# Designing a minibinder for phosphoserine phosphatase

The target is phosphoserine phosphatase from Clostridium sp. BL8.

Target sequence: MKCIVITVGPKQVAKVVCDIWGFDDYYGSDYEVVHEEFTGTIVNYIGAEEKIQCLKDYCEKNVINPEECVAVGDGSTDIPMFRYCGKSIAINSSSKVRENAMYAVDTEDLRDILKYIT

Starting binder: MLVVFLFDLLGIRDIEEDYYRYRLGGLEIVARREDSDDEDVDVYEVEVFYNDKVKLRFRQRLKR

Predicted complex (target, then binder):
């Protein structure tokens, strides 16, 4: 089983998440940094459409079919990905987001999604 | 099989509050709005923790 993170947020945060959870790769928005501070300018934005492209790129390199993918998301920008992947899990999300996923869970323990993956 | 985690992870442009907290799997992200003289910009102080140890700290500006 491979795991990746794709976020609208800063790629630096995605890297931390990838490292602490032992994921295989990460993608995040390119926020401008000057003198070790974020300036507020986004150099490369990863929104809903860009998240799908990141997944396509990863799947192409690794020979993975989208129907083999499980999307786990918490925000409205994830709804298009829920429709693209073979399975979807809304986690800690609003009712609007939950209504667009196959499964929904509210938890602080990441292990609680495993029953929907296997 | 691939599991894709799509967390917004400080998609702060959707945050309407002075304070943001996210907790999952030992990860904690805390963002607090700071006072700003610029009415067109919100500034957040952000800390990312894993098991109560700081992994990343930064300030993030967002235009309104």
């Amino acid at each position: 089983m491979k795991c990746i993170v794709i976020t609208v947020g800063p790629k630096q945060v995605a890297k931390v998440v990838c490292d602490i959870w032992g994921f295989d790769d990460y993608y995040g928005s390119d926020y401008e940094v000057v003198h070790e501070e974020f300036t507020g300018t986004i150099v490369n934005y990863i929104g809903a459409e860009e998240k799908i492209q990141c997944l396509k790129d990863y799947c192409e390199k690794n020979v993975i079919n989208p129907e083999e993918c499980v999307a786990v998301g918490d925000g409205s920008t994830d709804i298009p990905m829920f429709r693209y992947c073979g399975k979807s899990i809304a986690i800690n999300s609003s009712s609007k987001v939950r209504e667009n996923a196959m499964y929904a869970v509210d938890t602080e323990d990441l292990r609680d999604i495993l029953k929907y993956i296997t | 099989m691939l599991v894709v985690f799509l967390f917004d992870l400080l998609g702060i442009r959707d945050i309407e509050e002075d304070y943001y907290r996210y907790r999952l799997g030992g990860l904690e992200i805390v963002a607090r709005r700071e006072d700003s003289d610029d009415e067109d910009v919100d500034v957040y102080e952000v800390e990312v923790f894993y098991n109560d140890k700081v992994k990343l700290r930064f300030r993030q500006r967002l235009k309104r």

Every structure here, and every gain, loss or tie, is a computational estimate rather than a measurement.

## Design 1

The starting binder, our initial reference, receives p.Leu2Phe, p.Phe5Glu and p.Asp8Asn. Leu2 contacts target Ile4, Tyr58 and Ile64, Phe5 contacts target Val5, Phe23 and Leu110, and Asp8 forms a salt bridge with target Lys51. How does the design compare?

Result: It is far inferior by the score, and no reliable binding arrangement is predicted. Placing a charge in Phe5's hydrophobic surroundings is a plausible cause, though the other substitutions may contribute.

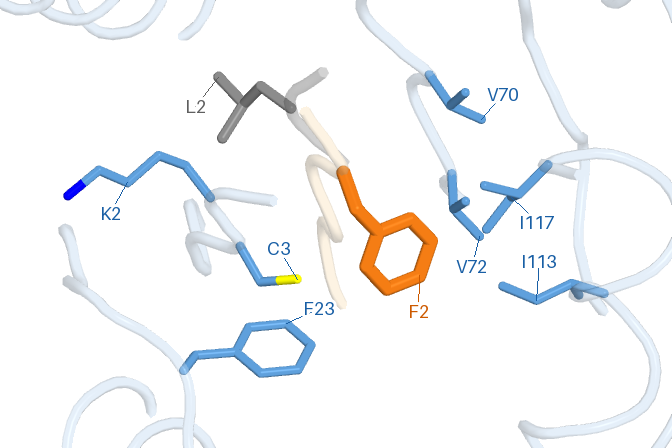
Substitution p.Leu2Phe near target Cys3, Phe23 and Val70, with the old side chain gray, the new one orange and target residues blue. These views use one predicted model apiece and draw its polar contacts as dashes; only those that persist from model to model count as bonds in the text.

## Design 2

Binder Leu10, in a loop, grazes target Pro10 and Val13, while Val48, on strand 4, rests against target Val13. What follows from p.Leu10Thr and p.Val48Glu?

Result: By the score, this design is far inferior. Thr10 skims target Val8, Glu48 meets target Val16, and binder Leu27 loses target Ile20. A carboxylate probably suits this nonpolar helix face poorly, but its effect is not isolated.

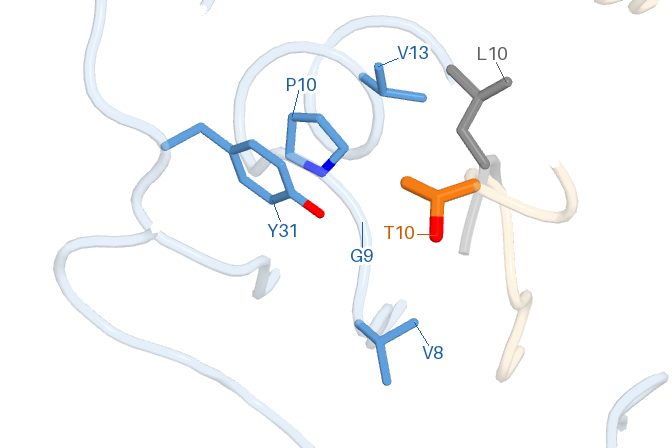
Substitution p.Leu10Thr with target Val8, Pro10 and Val13.

## Design 3

Binder Leu2 and Val4 pair with the target strand containing Val70 and touch target Ile4; Arg61 touches target Thr39. What do p.Leu2Tyr, p.Val4Asn and p.Arg61Ile do?

Result: The design is inferior by the score. Tyr2 retains only target Cys69, Asn4 loses target Ile6, Leu55 and its backbone bond to Val72, and Ile61 touches target Gly40. Poorer packing and pairing along binder strand 1 likely account for this.

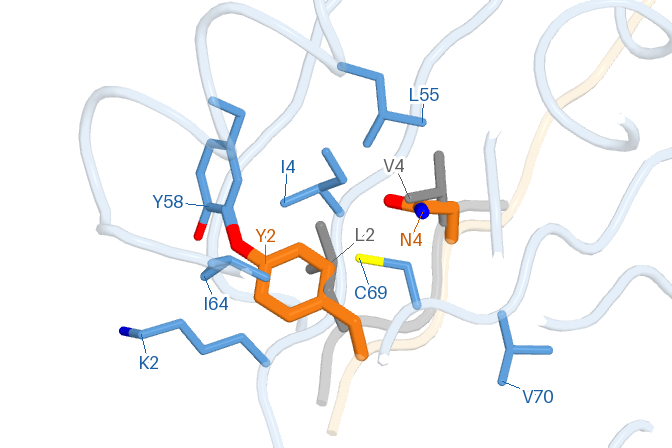
Substitutions p.Leu2Tyr and p.Val4Asn with target Ile4, Leu55, Cys69 and Val70.

## Design 4

Binder Gly25, in a loop, hydrogen-bonds through its backbone to target Trp21 and Glu108. What is the effect of p.Gly25Asp?

Result: The score is essentially unchanged, and the reference stays. Asp25 loses the Trp21 bond but touches target Asp109 and Leu110, bonding to the latter's backbone. Repulsion from Asp109 may offset these gains.

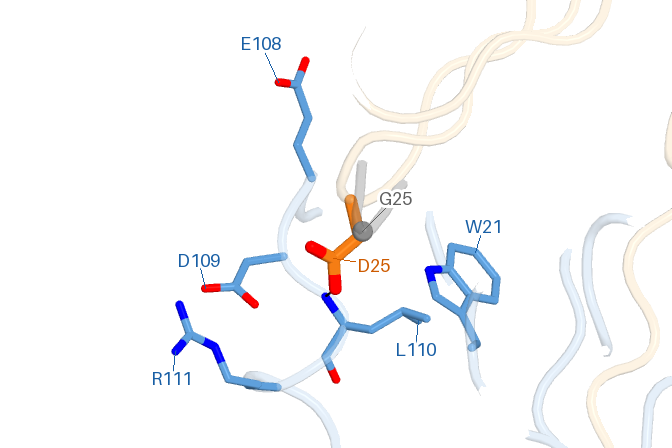
Substitution p.Gly25Asp with target Trp21, Glu108, Asp109 and Leu110.

## Design 5

On binder strand 2, Arg23 lies against target Glu108. Does p.Arg23Leu change the standing?

Result: The design is about level with the reference, which is retained. Leu23 also touches Glu108, suggesting that the positive charge contributes little here.

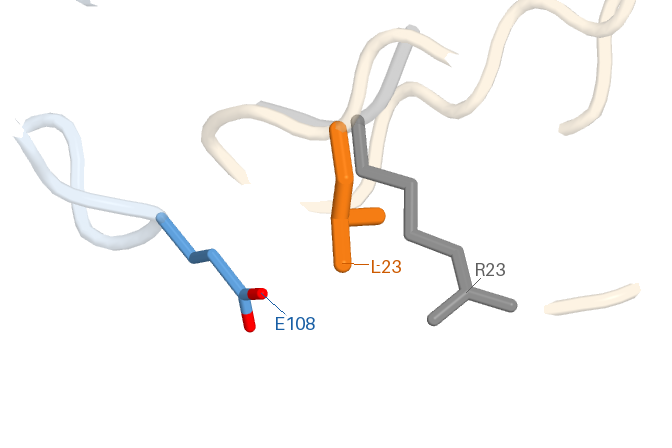
Substitution p.Arg23Leu with target Glu108.

## Design 6

Binder Leu56, on strand 5, contacts the target helix at Gln12, Val13 and Val16. How does p.Leu56Pro fare?

Result: The score marks it as far inferior, and the model finds no dependable placement for the binder. Proline lacks a backbone NH and restricts backbone angles, so it probably distorts the strand while also removing leucine's packing.

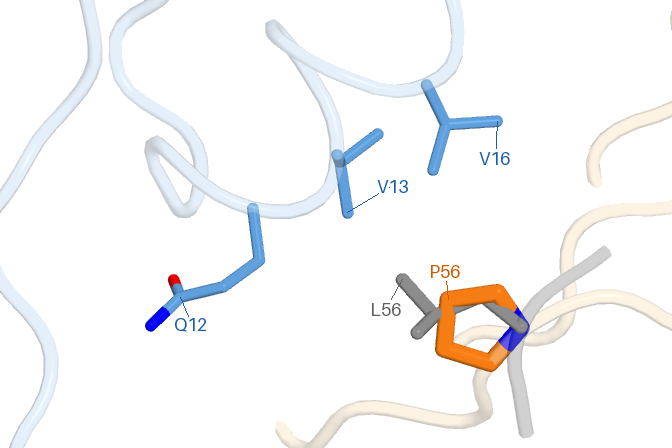
Substitution p.Leu56Pro with target Gln12, Val13 and Val16.

## Design 7

This design combines p.Gly25Asp, at the loop bonded to target Trp21 and Glu108, with p.Lys63Pro, where the binder has no persistent target contact. What happens?

Result: It roughly ties, so neither substitution is kept. Asp25 repeats its contacts from design 4, and Pro63 merely brushes target Gly40. Proline is presumably tolerated because the chain is almost at its end.

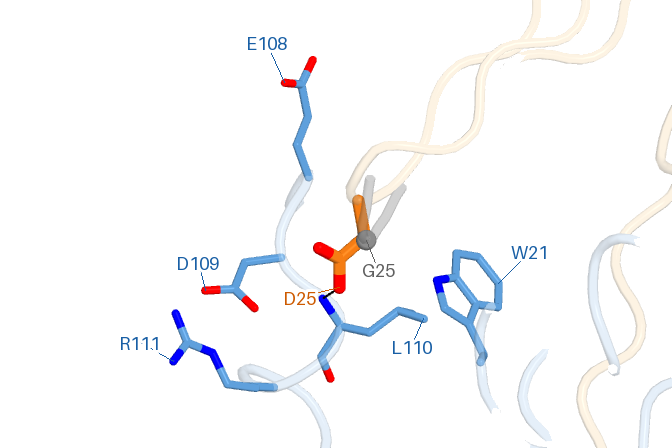
Substitution p.Gly25Asp beside target Trp21, Asp109 and Leu110.

## Design 8

Binder Leu24 sits among target Trp21, Ile91, Thr107, Glu108 and Leu110, and Phe58 touches target Val13 and Phe38. What comes of p.Leu24Ser and p.Phe58Tyr?

Result: This pair is far inferior by the score. Ser24 keeps only Leu110, whereas Tyr58 keeps both partners and adds target Pro10. The likelier culprit is serine, too small and polar to fill leucine's place.

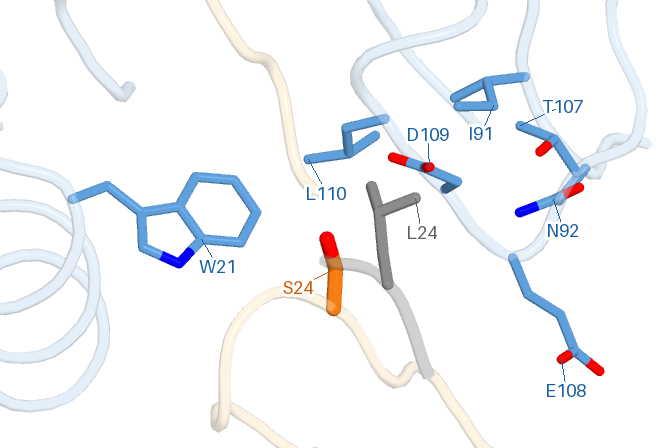
Substitution p.Leu24Ser with target Trp21, Ile91, Glu108 and Leu110.

## Design 9

Binder Arg13 touches target Tyr45, Arg23 touches target Glu108, and Ile29 only just reaches target Val13. How do p.Arg13Met, p.Arg23Trp and p.Ile29Asp compare with the reference?

Result: Together they are far inferior by the score, leaving the complex without a trustworthy model. The modest original contacts do not explain this. Aspartate, a poor strand former, might unsettle binder strand 3.

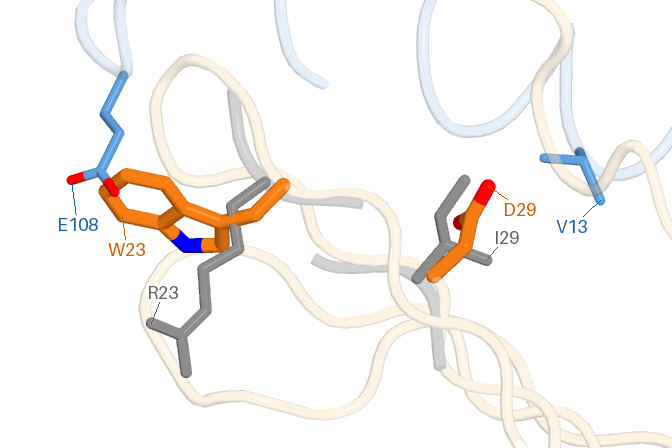
Substitutions p.Arg23Trp and p.Ile29Asp with target Val13 and Glu108.

## Design 10

The loop after binder strand 1 receives p.Leu6Gly, p.Phe7Leu and p.Asp8Glu. Leu6 contacts target Ile6, Asp78 and Met81, among others. Phe7 contacts target Trp21, Val72, Asp74 and Ile91, and Asp8 pairs with target Lys51 near the acidic Asp74 and Asp78. What is the outcome?

Result: The design is superior by the score and becomes the reference. Gly6 retains only backbone bonds, Leu7 still touches Trp21 and Asp74, and Glu8 loses the salt bridge but packs against target Asp74 and Gly75. Binder Val4 now reaches target Met81, and Tyr22 bonds to target Asp74. A less crowded loop may settle more easily, though no single substitution can be credited.

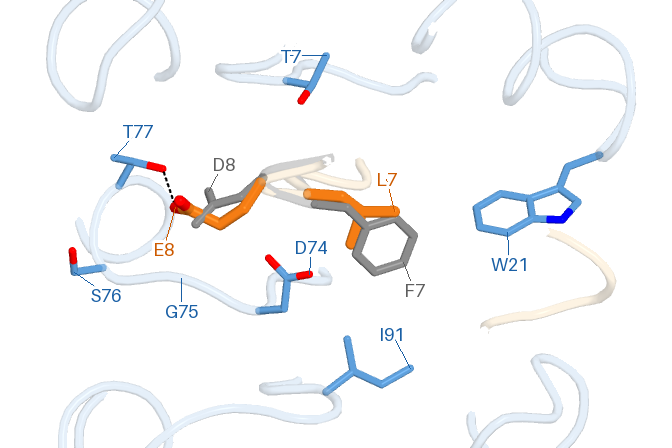
Substitutions p.Asp8Glu and p.Phe7Leu with target Thr7, Trp21, Asp74 and Gly75.

## Design 11

Binder Val3 touches target Met1, Cys3 and Ile117, while Phe58 touches target Val13 and Phe38. Where do p.Val3Leu and p.Phe58His leave the design?

Result: By the score, it is inferior. Leu3 trades Met1 for target Val70, and His58 loses Val13. Histidine's smaller, polar ring may cover this patch less well, and leucine favors strands less than valine does.

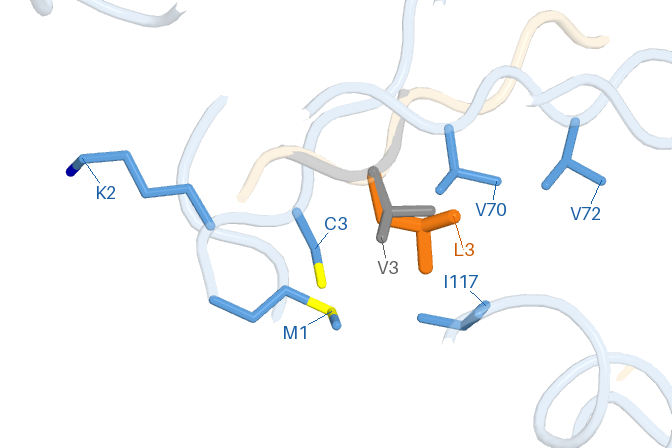
Substitution p.Val3Leu with target Met1, Cys3, Val70 and Ile117.

## Design 12

Binder Phe5 nestles among target Val5, Trp21, Phe23, Val72, Leu110 and Ile113, and Glu8 lies against target Asp74 and Gly75. What do p.Phe5Ser and p.Glu8Asp bring?

Result: They make the design far inferior by the score, and the binder shifts position. Ser5 bonds to target Lys51 and Asp78, and Asp8 regains its salt bridge to Lys51. These polar contacts apparently cannot replace the buried ring, whose removal probably causes the shift.

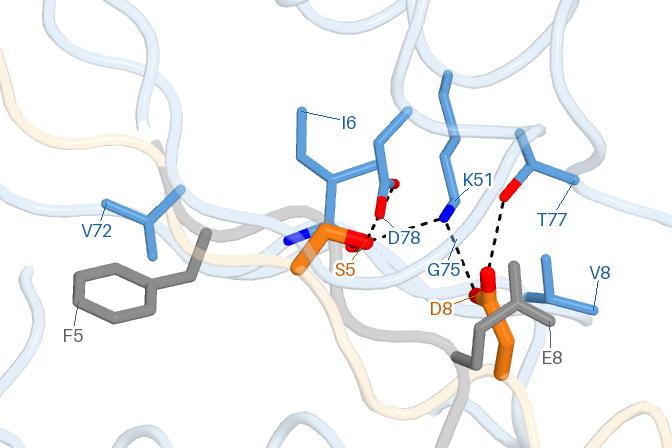
Substitutions p.Phe5Ser and p.Glu8Asp with target Ile6, Lys51, Val72 and Asp78.

## Design 13

Binder Glu8 sits near target Asp74 and Asp78, Glu39 has no lasting target contact, and Tyr50 touches target Ile20. How do p.Glu8Arg, p.Glu39Pro and p.Tyr50Leu perform?

Result: The score rates the design inferior. Arg8 forms a salt bridge with Asp74 but loses its bonds to target Gly9 and Thr77. Pro39 stays clear of the target, and Leu50 keeps Ile20. Elsewhere, binder Phe5, Leu27 and Lys55 lose packing contacts, which may outweigh the new charge pair.

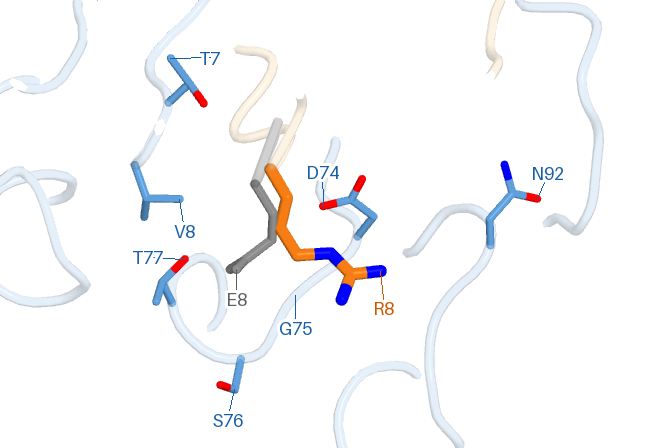
Substitution p.Glu8Arg with target Thr7, Asp74 and Thr77.

## Design 14

In the binder loop, Gly11 makes only glancing contact with target Val8, Gly9 and Tyr31. What does p.Gly11Asp do?

Result: This single substitution is superior by the score and joins the reference. Asp11 rests against Val8 and binder Leu10 now packs against target Pro10, although binder Glu8 loses its backbone bond to Gly9. Replacing glycine may steady the loop; no new charge pair accounts for the gain.

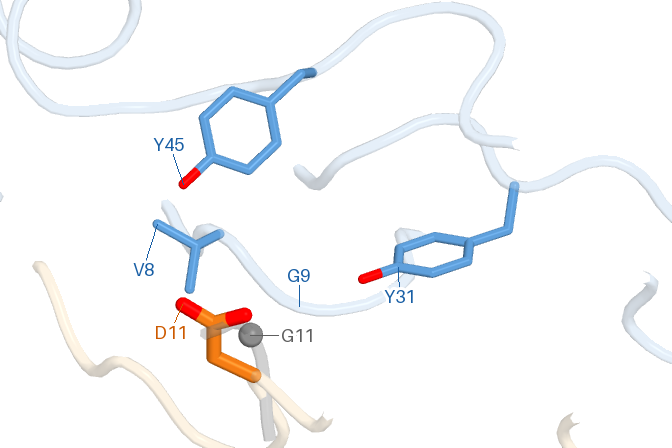
Substitution p.Gly11Asp with target Val8, Gly9 and Tyr31.

## Design 15

Binder Glu8 now touches target Val8, Asp74 and Gly75, and Gly25 bonds to target Trp21 and Glu108. What results from p.Glu8Gln with p.Gly25Asp?

Result: Superior by the score, this design becomes the reference. Gln8 keeps Val8 and its backbone bonds to target Thr7 and Asp74. Asp25 touches target Trp21, Asp109 and Leu110, and binder Ile12 gains target Ile42. Removing a negative charge near Asp74 may help. The tie in design 4 also points toward Gln8, but it comes from an earlier reference, so the credit remains uncertain.

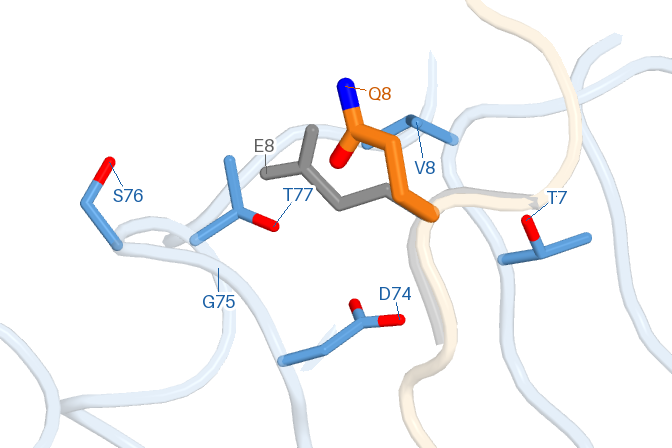
Substitution p.Glu8Gln with target Thr7, Val8 and Asp74.

## Design 16

Binder Val3 contacts target Met1, Cys3, Val70 and Ile117, Val54 has no regular target partner, and Phe58 contacts target Val13 and Phe38. How do p.Val3Ile, p.Val54Glu and p.Phe58Tyr fare?

Result: The score hardly moves, and the reference stands. Ile3 and Tyr58 preserve the old contacts, as might be expected from similar shapes, and Glu54 stays off the target. This strengthens the suspicion that p.Leu24Ser drives the decline in design 8.

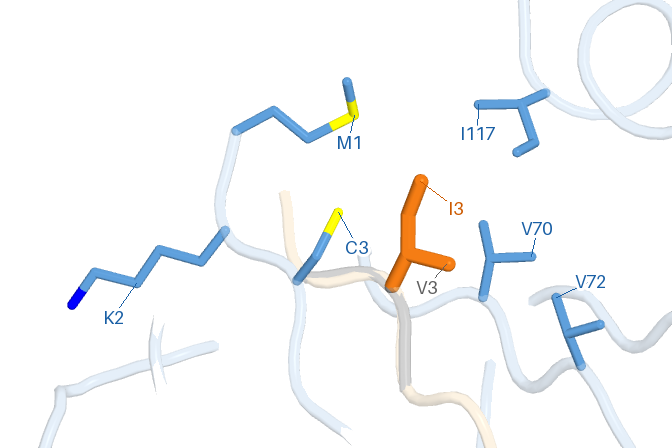
Substitution p.Val3Ile with target Met1, Cys3, Val70 and Ile117.

## Design 17

Binder Ile12 touches target Tyr31, Gly40 and Ile42, Arg13 touches target Tyr45, and Lys63 now hydrogen-bonds to target Thr41. What is the effect of p.Ile12Pro, p.Arg13Ser and p.Lys63Leu?

Result: The combination is inferior by the score. Pro12 scarcely reaches Tyr31, while Ser13 and Leu63 hold no steady target contact. Losing these holds on the target's loops probably explains the decline, though their shares cannot be separated.

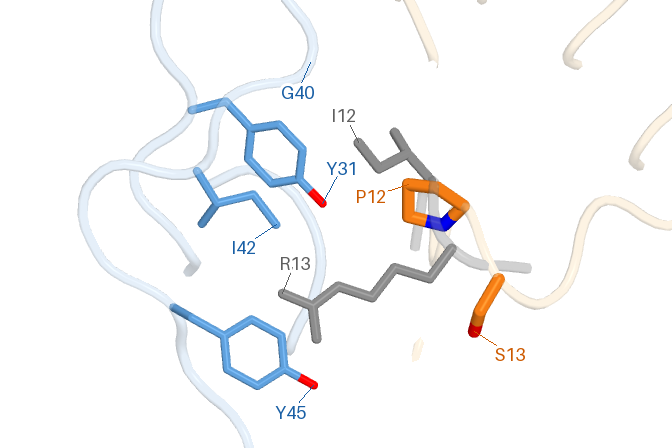
Substitutions p.Ile12Pro and p.Arg13Ser with target Tyr31, Gly40, Ile42 and Tyr45.

## What this target favors

Design 15 is the best overall, far superior to the starting binder by the score, with a confidently predicted interface. Relative to the start, it carries p.Leu6Gly, p.Phe7Leu, p.Asp8Gln, p.Gly11Asp and p.Gly25Asp.

Final binder: MLVVFGLQLLDIRDIEEDYYRYRLDGLEIVARREDSDDEDVDVYEVEVFYNDKVKLRFRQRLKR

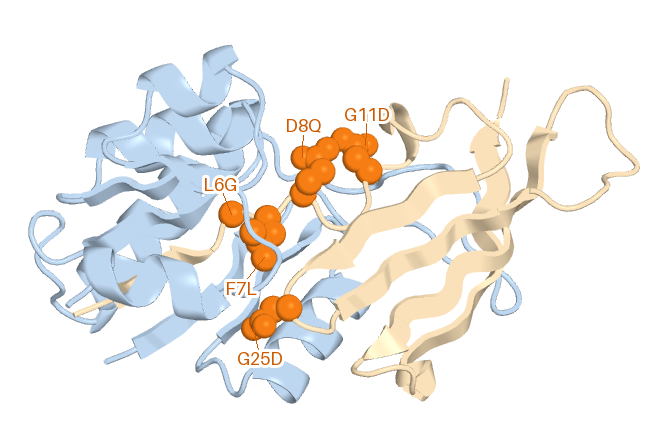
The whole final complex, with the target pale blue, the binder pale orange and side chains that differ from the start as orange spheres.

The predictions favor a hydrophobic first strand that pairs with the target's strands at Lys2 to Ile6 and Val70 to Val72. On the binder, that means leucine at 2, valine or isoleucine at 3, valine at 4 and phenylalanine at 5. Binder Leu24 and Leu27 add nonpolar packing around target Trp21, Leu56 covers target Val13 and Val16, and phenylalanine or tyrosine at 58 spans target Val13 and Phe38.

In the binder loop, the predictions favor Gly6, Leu7 and a neutral Gln8 near target Asp74, although these are tested only in combinations. Asp11 alone shows an isolated benefit. Binder Ile12 and Arg13 appear worth keeping, while positions 23, 25 and 54 tolerate some change.

The predictions argue against proline at binder position 56 and, with less certainty because the substitutions come in groups, against polar or charged side chains at 4, 5, 24, 29 and 48. They favor preserving hydrophobic packing and strand pairing over adding salt bridges.